# Interface mutations in an antibody Fv designed against serine acetyltransferase

The target was a serine acetyltransferase from Bacillota, an enzyme of cysteine biosynthesis.

Target sequence: MKENKFTQLLFFKAWFKKKKIPLIPGILDFIYRVIFSCDIPSSVLIGRGSKFAHRGLGCVLHPRTKIGDDCKIFQKVTIGSRNGEGPPVVGDNVYIGAGACILGEIKIGNDVKIGANSVVLNDIPDGCIVVGIPGKIIKNEKT

Starting Fv: VH: QITLKESGPTLVKPTQTLTLTCTFSGFSLSTSRMGVSWIRQPPGKALEWLALIRRTGDIYNNPSLKSRLTVTKDTSKNQVVLTMTNMDPVDTATYYCARYVFPSAFDYWGQGTLVTVSS VL: DIQMTQSPSSLSTSVGDRVTITCRASQNVRYYLAWYQQKPGKAPKLLIYEASNLQSGVASRFSGSGSGTDFTFTISSLQPEDVATYFCQQNFFAPFTFGQGTKLEIK

Here is the predicted structure of the unmutated complex.
Amino acid sequence: MKENKFTQLLFFKAWFKKKKIPLIPGILDFIYRVIFSCDIPSSVLIGRGSKFAHRGLGCVLHPRTKIGDDCKIFQKVTIGSRNGEGPPVVGDNVYIGAGACILGEIKIGNDVKIGANSVVLNDIPDGCIVVGIPGKIIKNEKT
Amino acid sequence: QITLKESGPTLVKPTQTLTLTCTFSGFSLSTSRMGVSWIRQPPGKALEWLALIRRTGDIYNNPSLKSRLTVTKDTSKNQVVLTMTNMDPVDTATYYCARYVFPSAFDYWGQGTLVTVSS
Amino acid sequence: DIQMTQSPSSLSTSVGDRVTITCRASQNVRYYLAWYQQKPGKAPKLLIYEASNLQSGVASRFSGSGSGTDFTFTISSLQPEDVATYFCQQNFFAPFTFGQGTKLEIK
Repeated sequence: MKENKFTQLLFFKAWFKKKKIPLIPGILDFIYRVIFSCDIPSSVLIGRGSKFAHRGLGCVLHPRTKIGDDCKIFQKVTIGSRNGEGPPVVGDNVYIGAGACILGEIKIGNDVKIGANSVVLNDIPDGCIVVGIPGKIIKNEKT
Repeated sequence: QITLKESGPTLVKPTQTLTLTCTFSGFSLSTSRMGVSWIRQPPGKALEWLALIRRTGDIYNNPSLKSRLTVTKDTSKNQVVLTMTNMDPVDTATYYCARYVFPSAFDYWGQGTLVTVSS
Repeated sequence: DIQMTQSPSSLSTSVGDRVTITCRASQNVRYYLAWYQQKPGKAPKLLIYEASNLQSGVASRFSGSGSGTDFTFTISSLQPEDVATYFCQQNFFAPFTFGQGTKLEIK
């Protein structure tokens, strides 16, 4: 229930940004930062069915982040640039564990699972499971 | 104005090594999201992607040709070099270089150079 | 590798007609699909990127749609200068792969 309203409003503020309506996206981004303690700019593209656990608490996403459909993003996730490159592009049905960092000009494939507190710095093929610092693929799956 | 141009030999004998140079202007590989790719097209056939080198230095090769391909760049000269070993008549094709813009597409292409592999 | 299959392989139609070409990917490529036009003896020209975005300088009669595995390219009103071969290409993951092409001719 609460995550549905958080997510609905998140898509709603993205819609205002897409329509280039002035002021409202910035105000909603500020409200999200203050009320939910998350930095998910209205410019972030989030696919349908994707959800943020714990109302995005501690999440920081680069403004140009693109996230696919049906993803699950846990608290304290960082998606950002690395050495001036990025942000990452994230596929569909991706599970991003709490505290994970996904950094750089990389592509995360569909059906990927990223373990908690992992630091992902390289392209990850579809269906893989990634853990650790730096992130290492521990299971290759192909659908 | 963004341009790319392929240069190198147009006739190569079987087993020889092909070296092609892409010289480009109007953009730099020091620019974010940029890369240069090599793509070939055998006469009357579909396009085949060969390789990509990105600004980051990351190199991607077509796995079917991986052992034969080397791609290097010289950012100061705005050049990317493709080396392909052990040429065979089936490698006869027009070779293109093209600008890659992450994560979108190949937006500008050179005119291409026909390389014929024949004894 | 992700295979790209285009349909039809060739098409002959009249000036002013609506043209539709389809492209199917063997795996989900989301919206990372491009459409190119290639005239005989020329390099490919990018028309559509990220499935539906028109490249700068491309006529508005060209459009693209779709996501995932099924994509459509449309010319709303065929012009004589549109005689060419059209290719789709996925750029979600390397190796980047092209469709076999659709040859478009005017009756």

The site lay in loops spanning residues 66–68, 84–92, 105–110 and 123–126, where acidic side chains mingled with lysines, glycines and aliphatic residues. Numbering is sequential along each chain; H: and L: mark the antibody's heavy and light chains, and target residues have no prefix. All structures, and every judgement of whether a mutation helped or harmed binding, were computed rather than measured. Each mutant was built from and compared with the best design so far, called the parent.

## H:R55K/L:F93M

H:R55 lay against E85 in a salt bridge, while L:F93 touched K107, G109, D123, I124 and P125. The double mutant H:R55K/L:F93M outperformed the starting design in silico and became the parent. Lysine preserved the E85 interactions, methionine touched only K107, and L:R30 lost a hydrogen bond to the V90 backbone. These contacts did not explain the gain, and neither mutation could be credited alone.

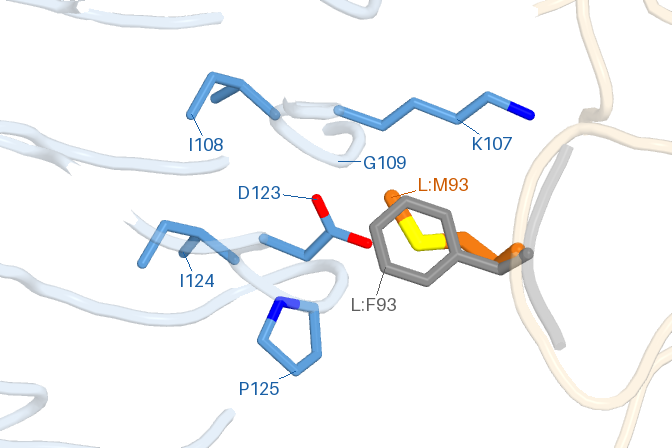
L:F93M beside K107, G109 and D123–P125, with the old side chain gray, the new one orange and target residues blue. Dashes in these pictures mark polar contacts in a single prediction; some don't hold up in repeat predictions, and the text doesn't count them.

## L:E50S

L:E50S replaced a CDR-L2 glutamate that formed a salt bridge with K66. The mutant was a far poorer predicted binder. It could not be placed reliably on the target, perhaps because a short, neutral serine cannot offset the lysine's charge.

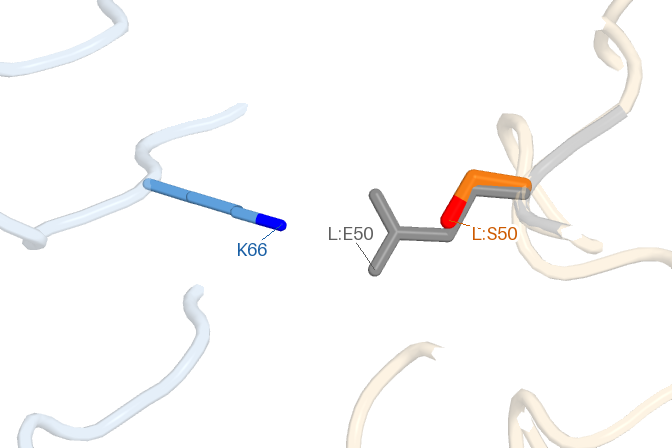
L:E50S near K66, superimposed on the parent's pose.

## H:S32F

H:S32, in CDR-H1, only grazed G84, E85 and E105. With H:S32F, the model rated binding far less likely. The ring merely brushed R64 and G84–G86, although H:R54 gained a salt bridge with D123. A bulky hydrophobic group probably suited this polar patch poorly.

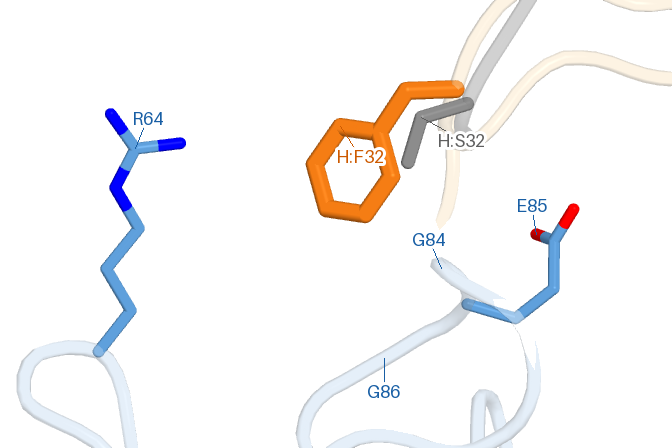
H:S32F beside R64, G84, E85 and G86.

## L:N28S

L:N28S shortened a CDR-L1 asparagine that hydrogen-bonded to D92 and held N110 through packing and a backbone hydrogen bond. This mutant underperformed in silico. Serine kept the D92 bond, and L:R30 regained its bond to V90, but both N110 contacts disappeared, which likely accounted for the decline.

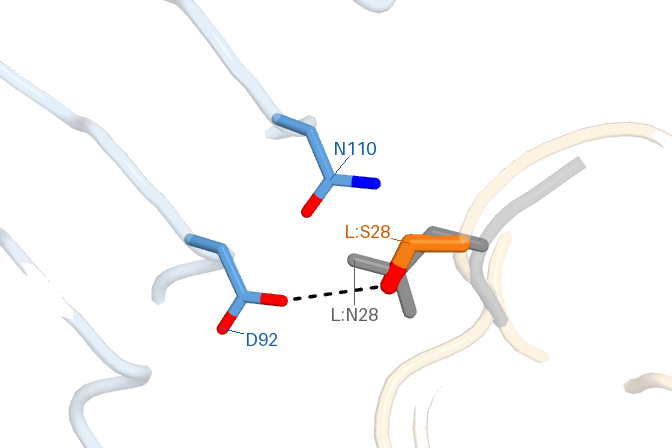
L:N28S with D92 and N110.

## L:Y32W

L:Y32W enlarged a CDR-L1 aromatic residue that rested on V89. By the model, the mutant was much less likely to bind. No dependable arrangement emerged; the indole may have been too large for the space beside V89.

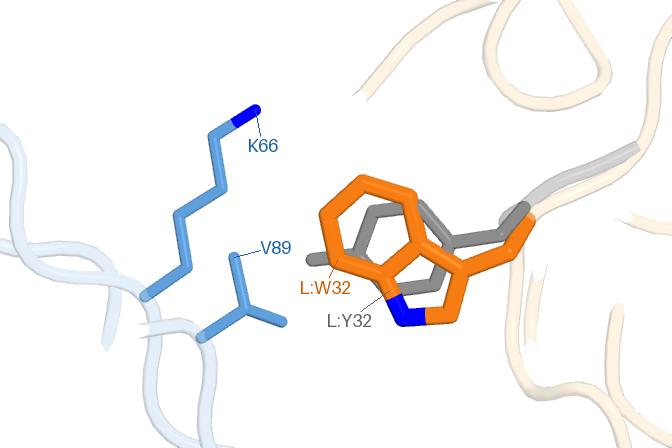
L:Y32W near K66 and V89, overlaid on the parent's pose.

## L:N28G

L:N28G removed the side chain of the asparagine contacting D92 and N110. The result was a much poorer predicted binder, with no well-defined pose. Unlike serine, glycine offers D92 no side-chain partner, and it may also have loosened the loop.

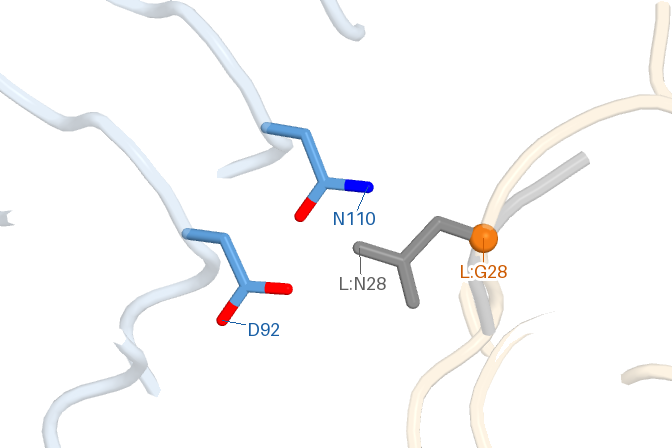
L:N28G with D92 and N110.

## H:F102H

H:F102H altered the CDR-H3 ring lying across V89, E105, I106 and K107. The mutant underperformed severely in silico, and its placement was uncertain. Smaller and more polar, histidine was probably a poor partner for the nonpolar portions of these residues.

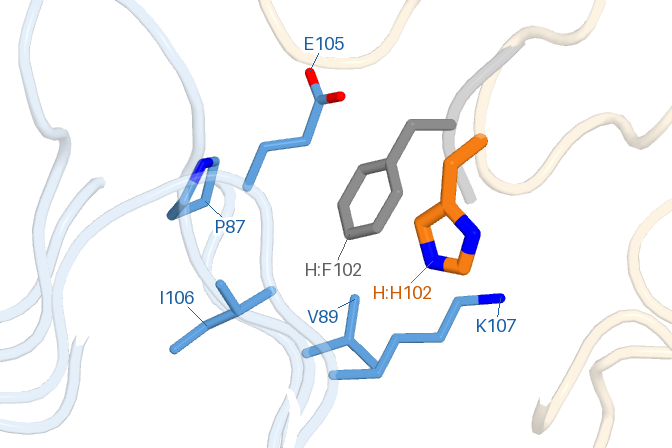
H:F102H among V89, E105, I106 and K107, shown in the parent's pose.

## H:R54S

H:R54, in CDR-H2, held E105 by a salt bridge and a hydrogen bond to its backbone. H:R54S made the Fv a far poorer predicted binder. The complex was not modelled with confidence, but serine presumably lacked the reach and charge to replace either interaction.

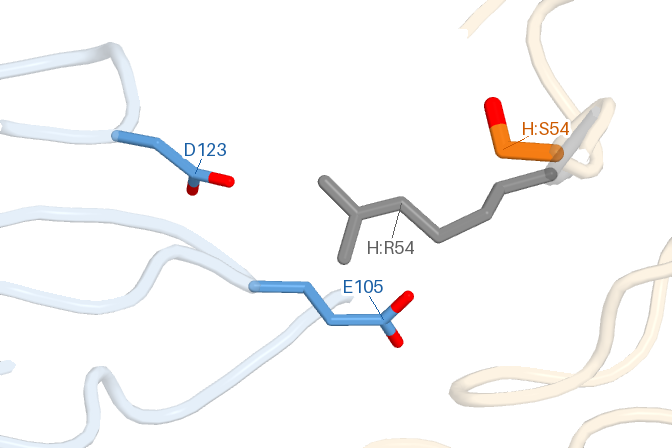
H:R54S near E105 and D123, superimposed on the parent's pose.

## L:F92V

L:F92V changed a CDR-L3 residue that covered G109 and N110 and made a backbone hydrogen bond to K107. Binding became far less likely, by the model, and no settled pose was found. Glycine leaves the target's backbone exposed to a flat ring, and valine was probably too short to cover it.

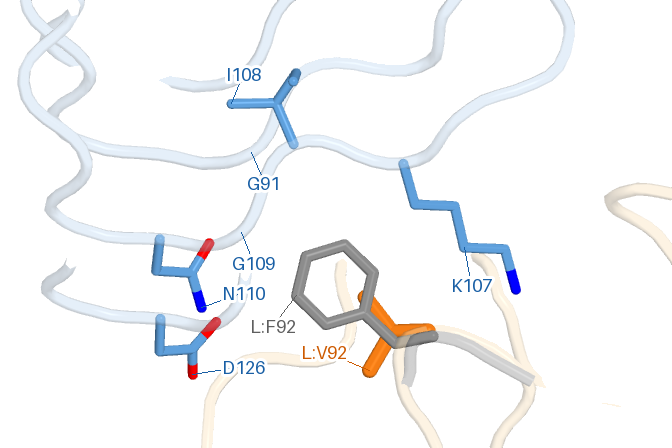
L:F92V beside K107, G109 and N110.

## H:Y100N

H:Y100N exchanged a CDR-H3 tyrosine, hydrogen-bonded to K107, for asparagine. In silico, the mutant underperformed by a wide margin. Its geometry remained unresolved; asparagine can form hydrogen bonds, but may have fallen short of K107 and left the ring's space empty.

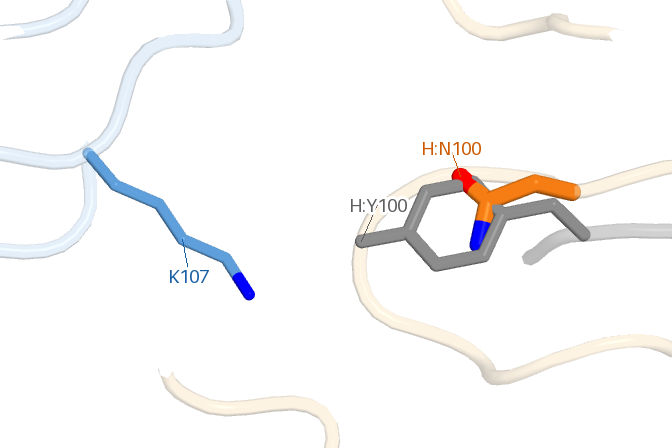
H:Y100N with K107.

## L:M93N

L:M93N replaced the methionine resting against K107. This Fv was a much poorer predicted binder and had no reliable pose. Since phenylalanine and methionine had both packed here, the position probably needed a nonpolar group against the lysine's hydrocarbon stem.

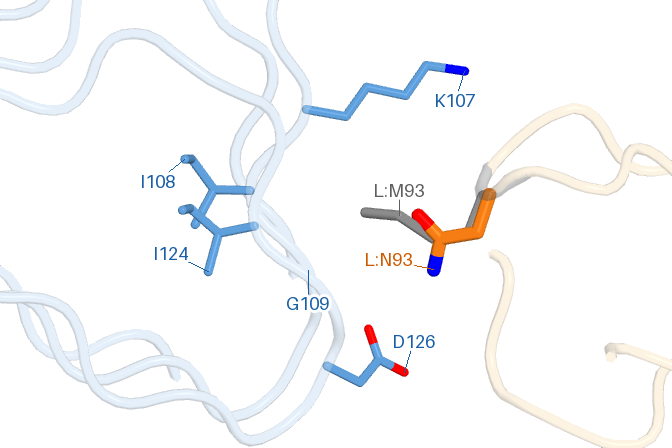
L:M93N near K107, G109 and I124, overlaid on the parent's pose.

## H:R33G

H:R33, in CDR-H1, made a backbone hydrogen bond to E105 and sat near the similarly charged R64. The H:R33G mutant was a better predicted binder and became the parent. Glycine retained the E105 bond and added a backbone bond to E85. Relief of charge repulsion was a plausible cause, perhaps helped by greater backbone freedom.

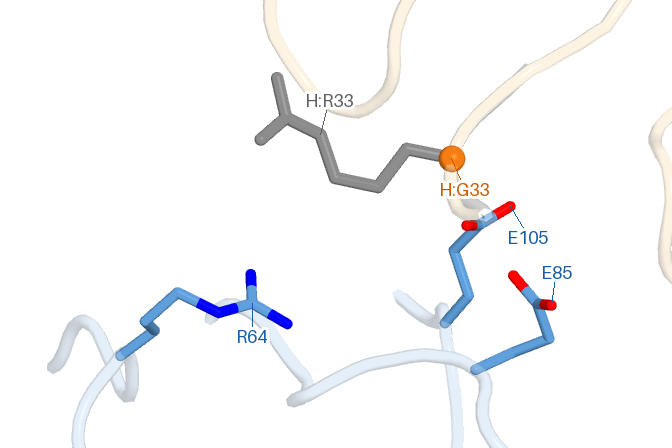
H:R33G beside R64, E85 and E105.

## H:G33Y

H:G33Y put tyrosine in place of the glycine whose backbone bonded to E85 and E105. The model judged this mutant far less likely to bind and gave no trustworthy pose. Tyrosine is uncharged, so the result suggested that bulk was also unwelcome here.

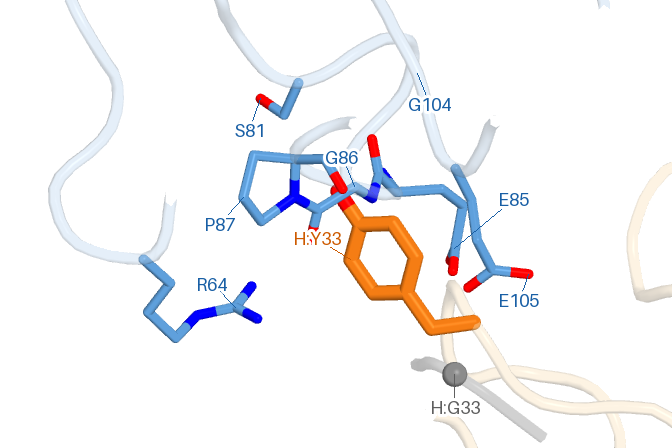
H:G33Y among R64, E85, P87 and E105, shown in the parent's pose.

## H:Y100H

H:Y100H substituted histidine for the tyrosine bonded to K107. The mutant underperformed its parent in silico. Histidine made no persistent target contact, suggesting that, like asparagine, it lacked tyrosine's reach.

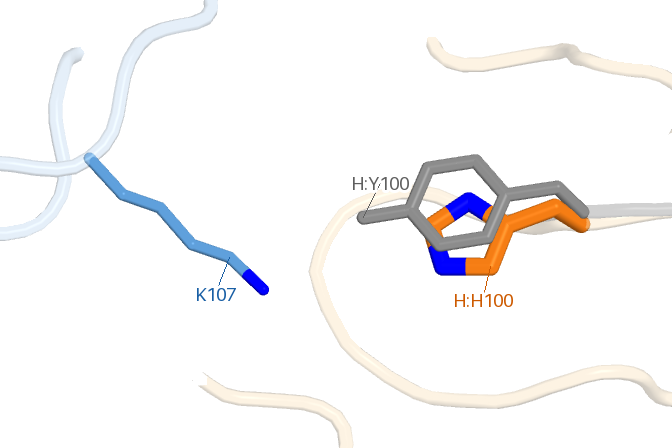
H:Y100H with K107.

## L:F92W

L:F92W enlarged the ring over G109 and N110, at the position whose backbone bonded to K107. This mutant outperformed the parent in silico and was retained. Tryptophan kept those contacts, added packing against V89, G91 and K107, and hydrogen-bonded to D126. Its broader ring and indole NH apparently outweighed the loss of the H:G33 bond to E85 and the L:E50 salt bridge with K66.

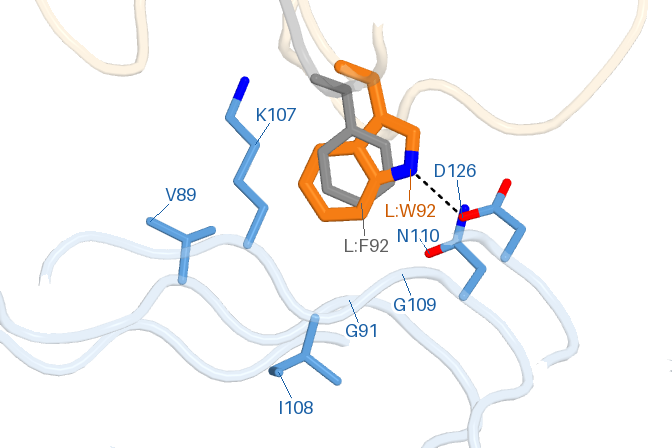
L:F92W among V89, G91, K107, G109, N110 and D126.

## The resulting Fv and the preferences of the site

The best design carried H:R33G/H:R55K/L:F92W/L:F93M. It was a far better predicted binder than the starting Fv, and its interface was modelled with confidence.

Final Fv: VH: QITLKESGPTLVKPTQTLTLTCTFSGFSLSTSGMGVSWIRQPPGKALEWLALIRKTGDIYNNPSLKSRLTVTKDTSKNQVVLTMTNMDPVDTATYYCARYVFPSAFDYWGQGTLVTVSS VL: DIQMTQSPSSLSTSVGDRVTITCRASQNVRYYLAWYQQKPGKAPKLLIYEASNLQSGVASRFSGSGSGTDFTFTISSLQPEDVATYFCQQNWMAPFTFGQGTKLEIK

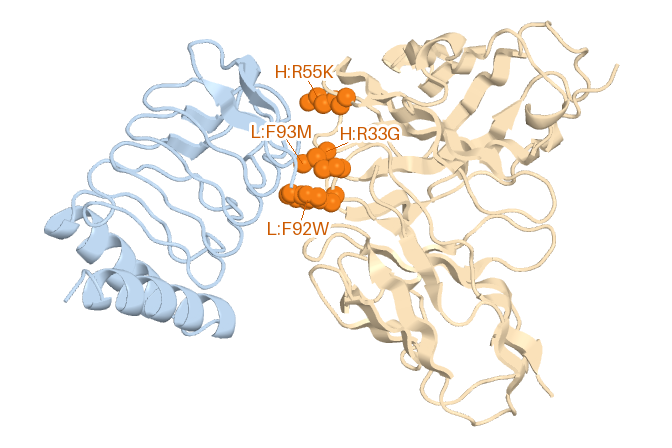
The final complex, with the target pale blue, the Fv pale orange and side chains differing from the start as orange spheres.

The predictions favored a nonpolar center over V89 and E105–N110: phenylalanine at H:102, tryptophan at L:92, tyrosine at L:32 and a hydrophobic residue such as methionine at L:93. Around it, positive side chains met the acidic rim, with H:R54 on E105, H:K55 on E85 and the unmutated L:R30 on D92. Asparagine at L:28 linked D92 and N110, and glycine was preferred at H:33. H:Y100 and L:E50 were also favored over their replacements, although their lysine contacts were absent from the final model and may not fully explain their value.

The predictions disfavored positive charge near R64, large aromatic rings at H:32 and H:33, tryptophan at L:32, shortening of the polar side chains at H:54 and L:28, and smaller or more polar replacements for the central packing residues.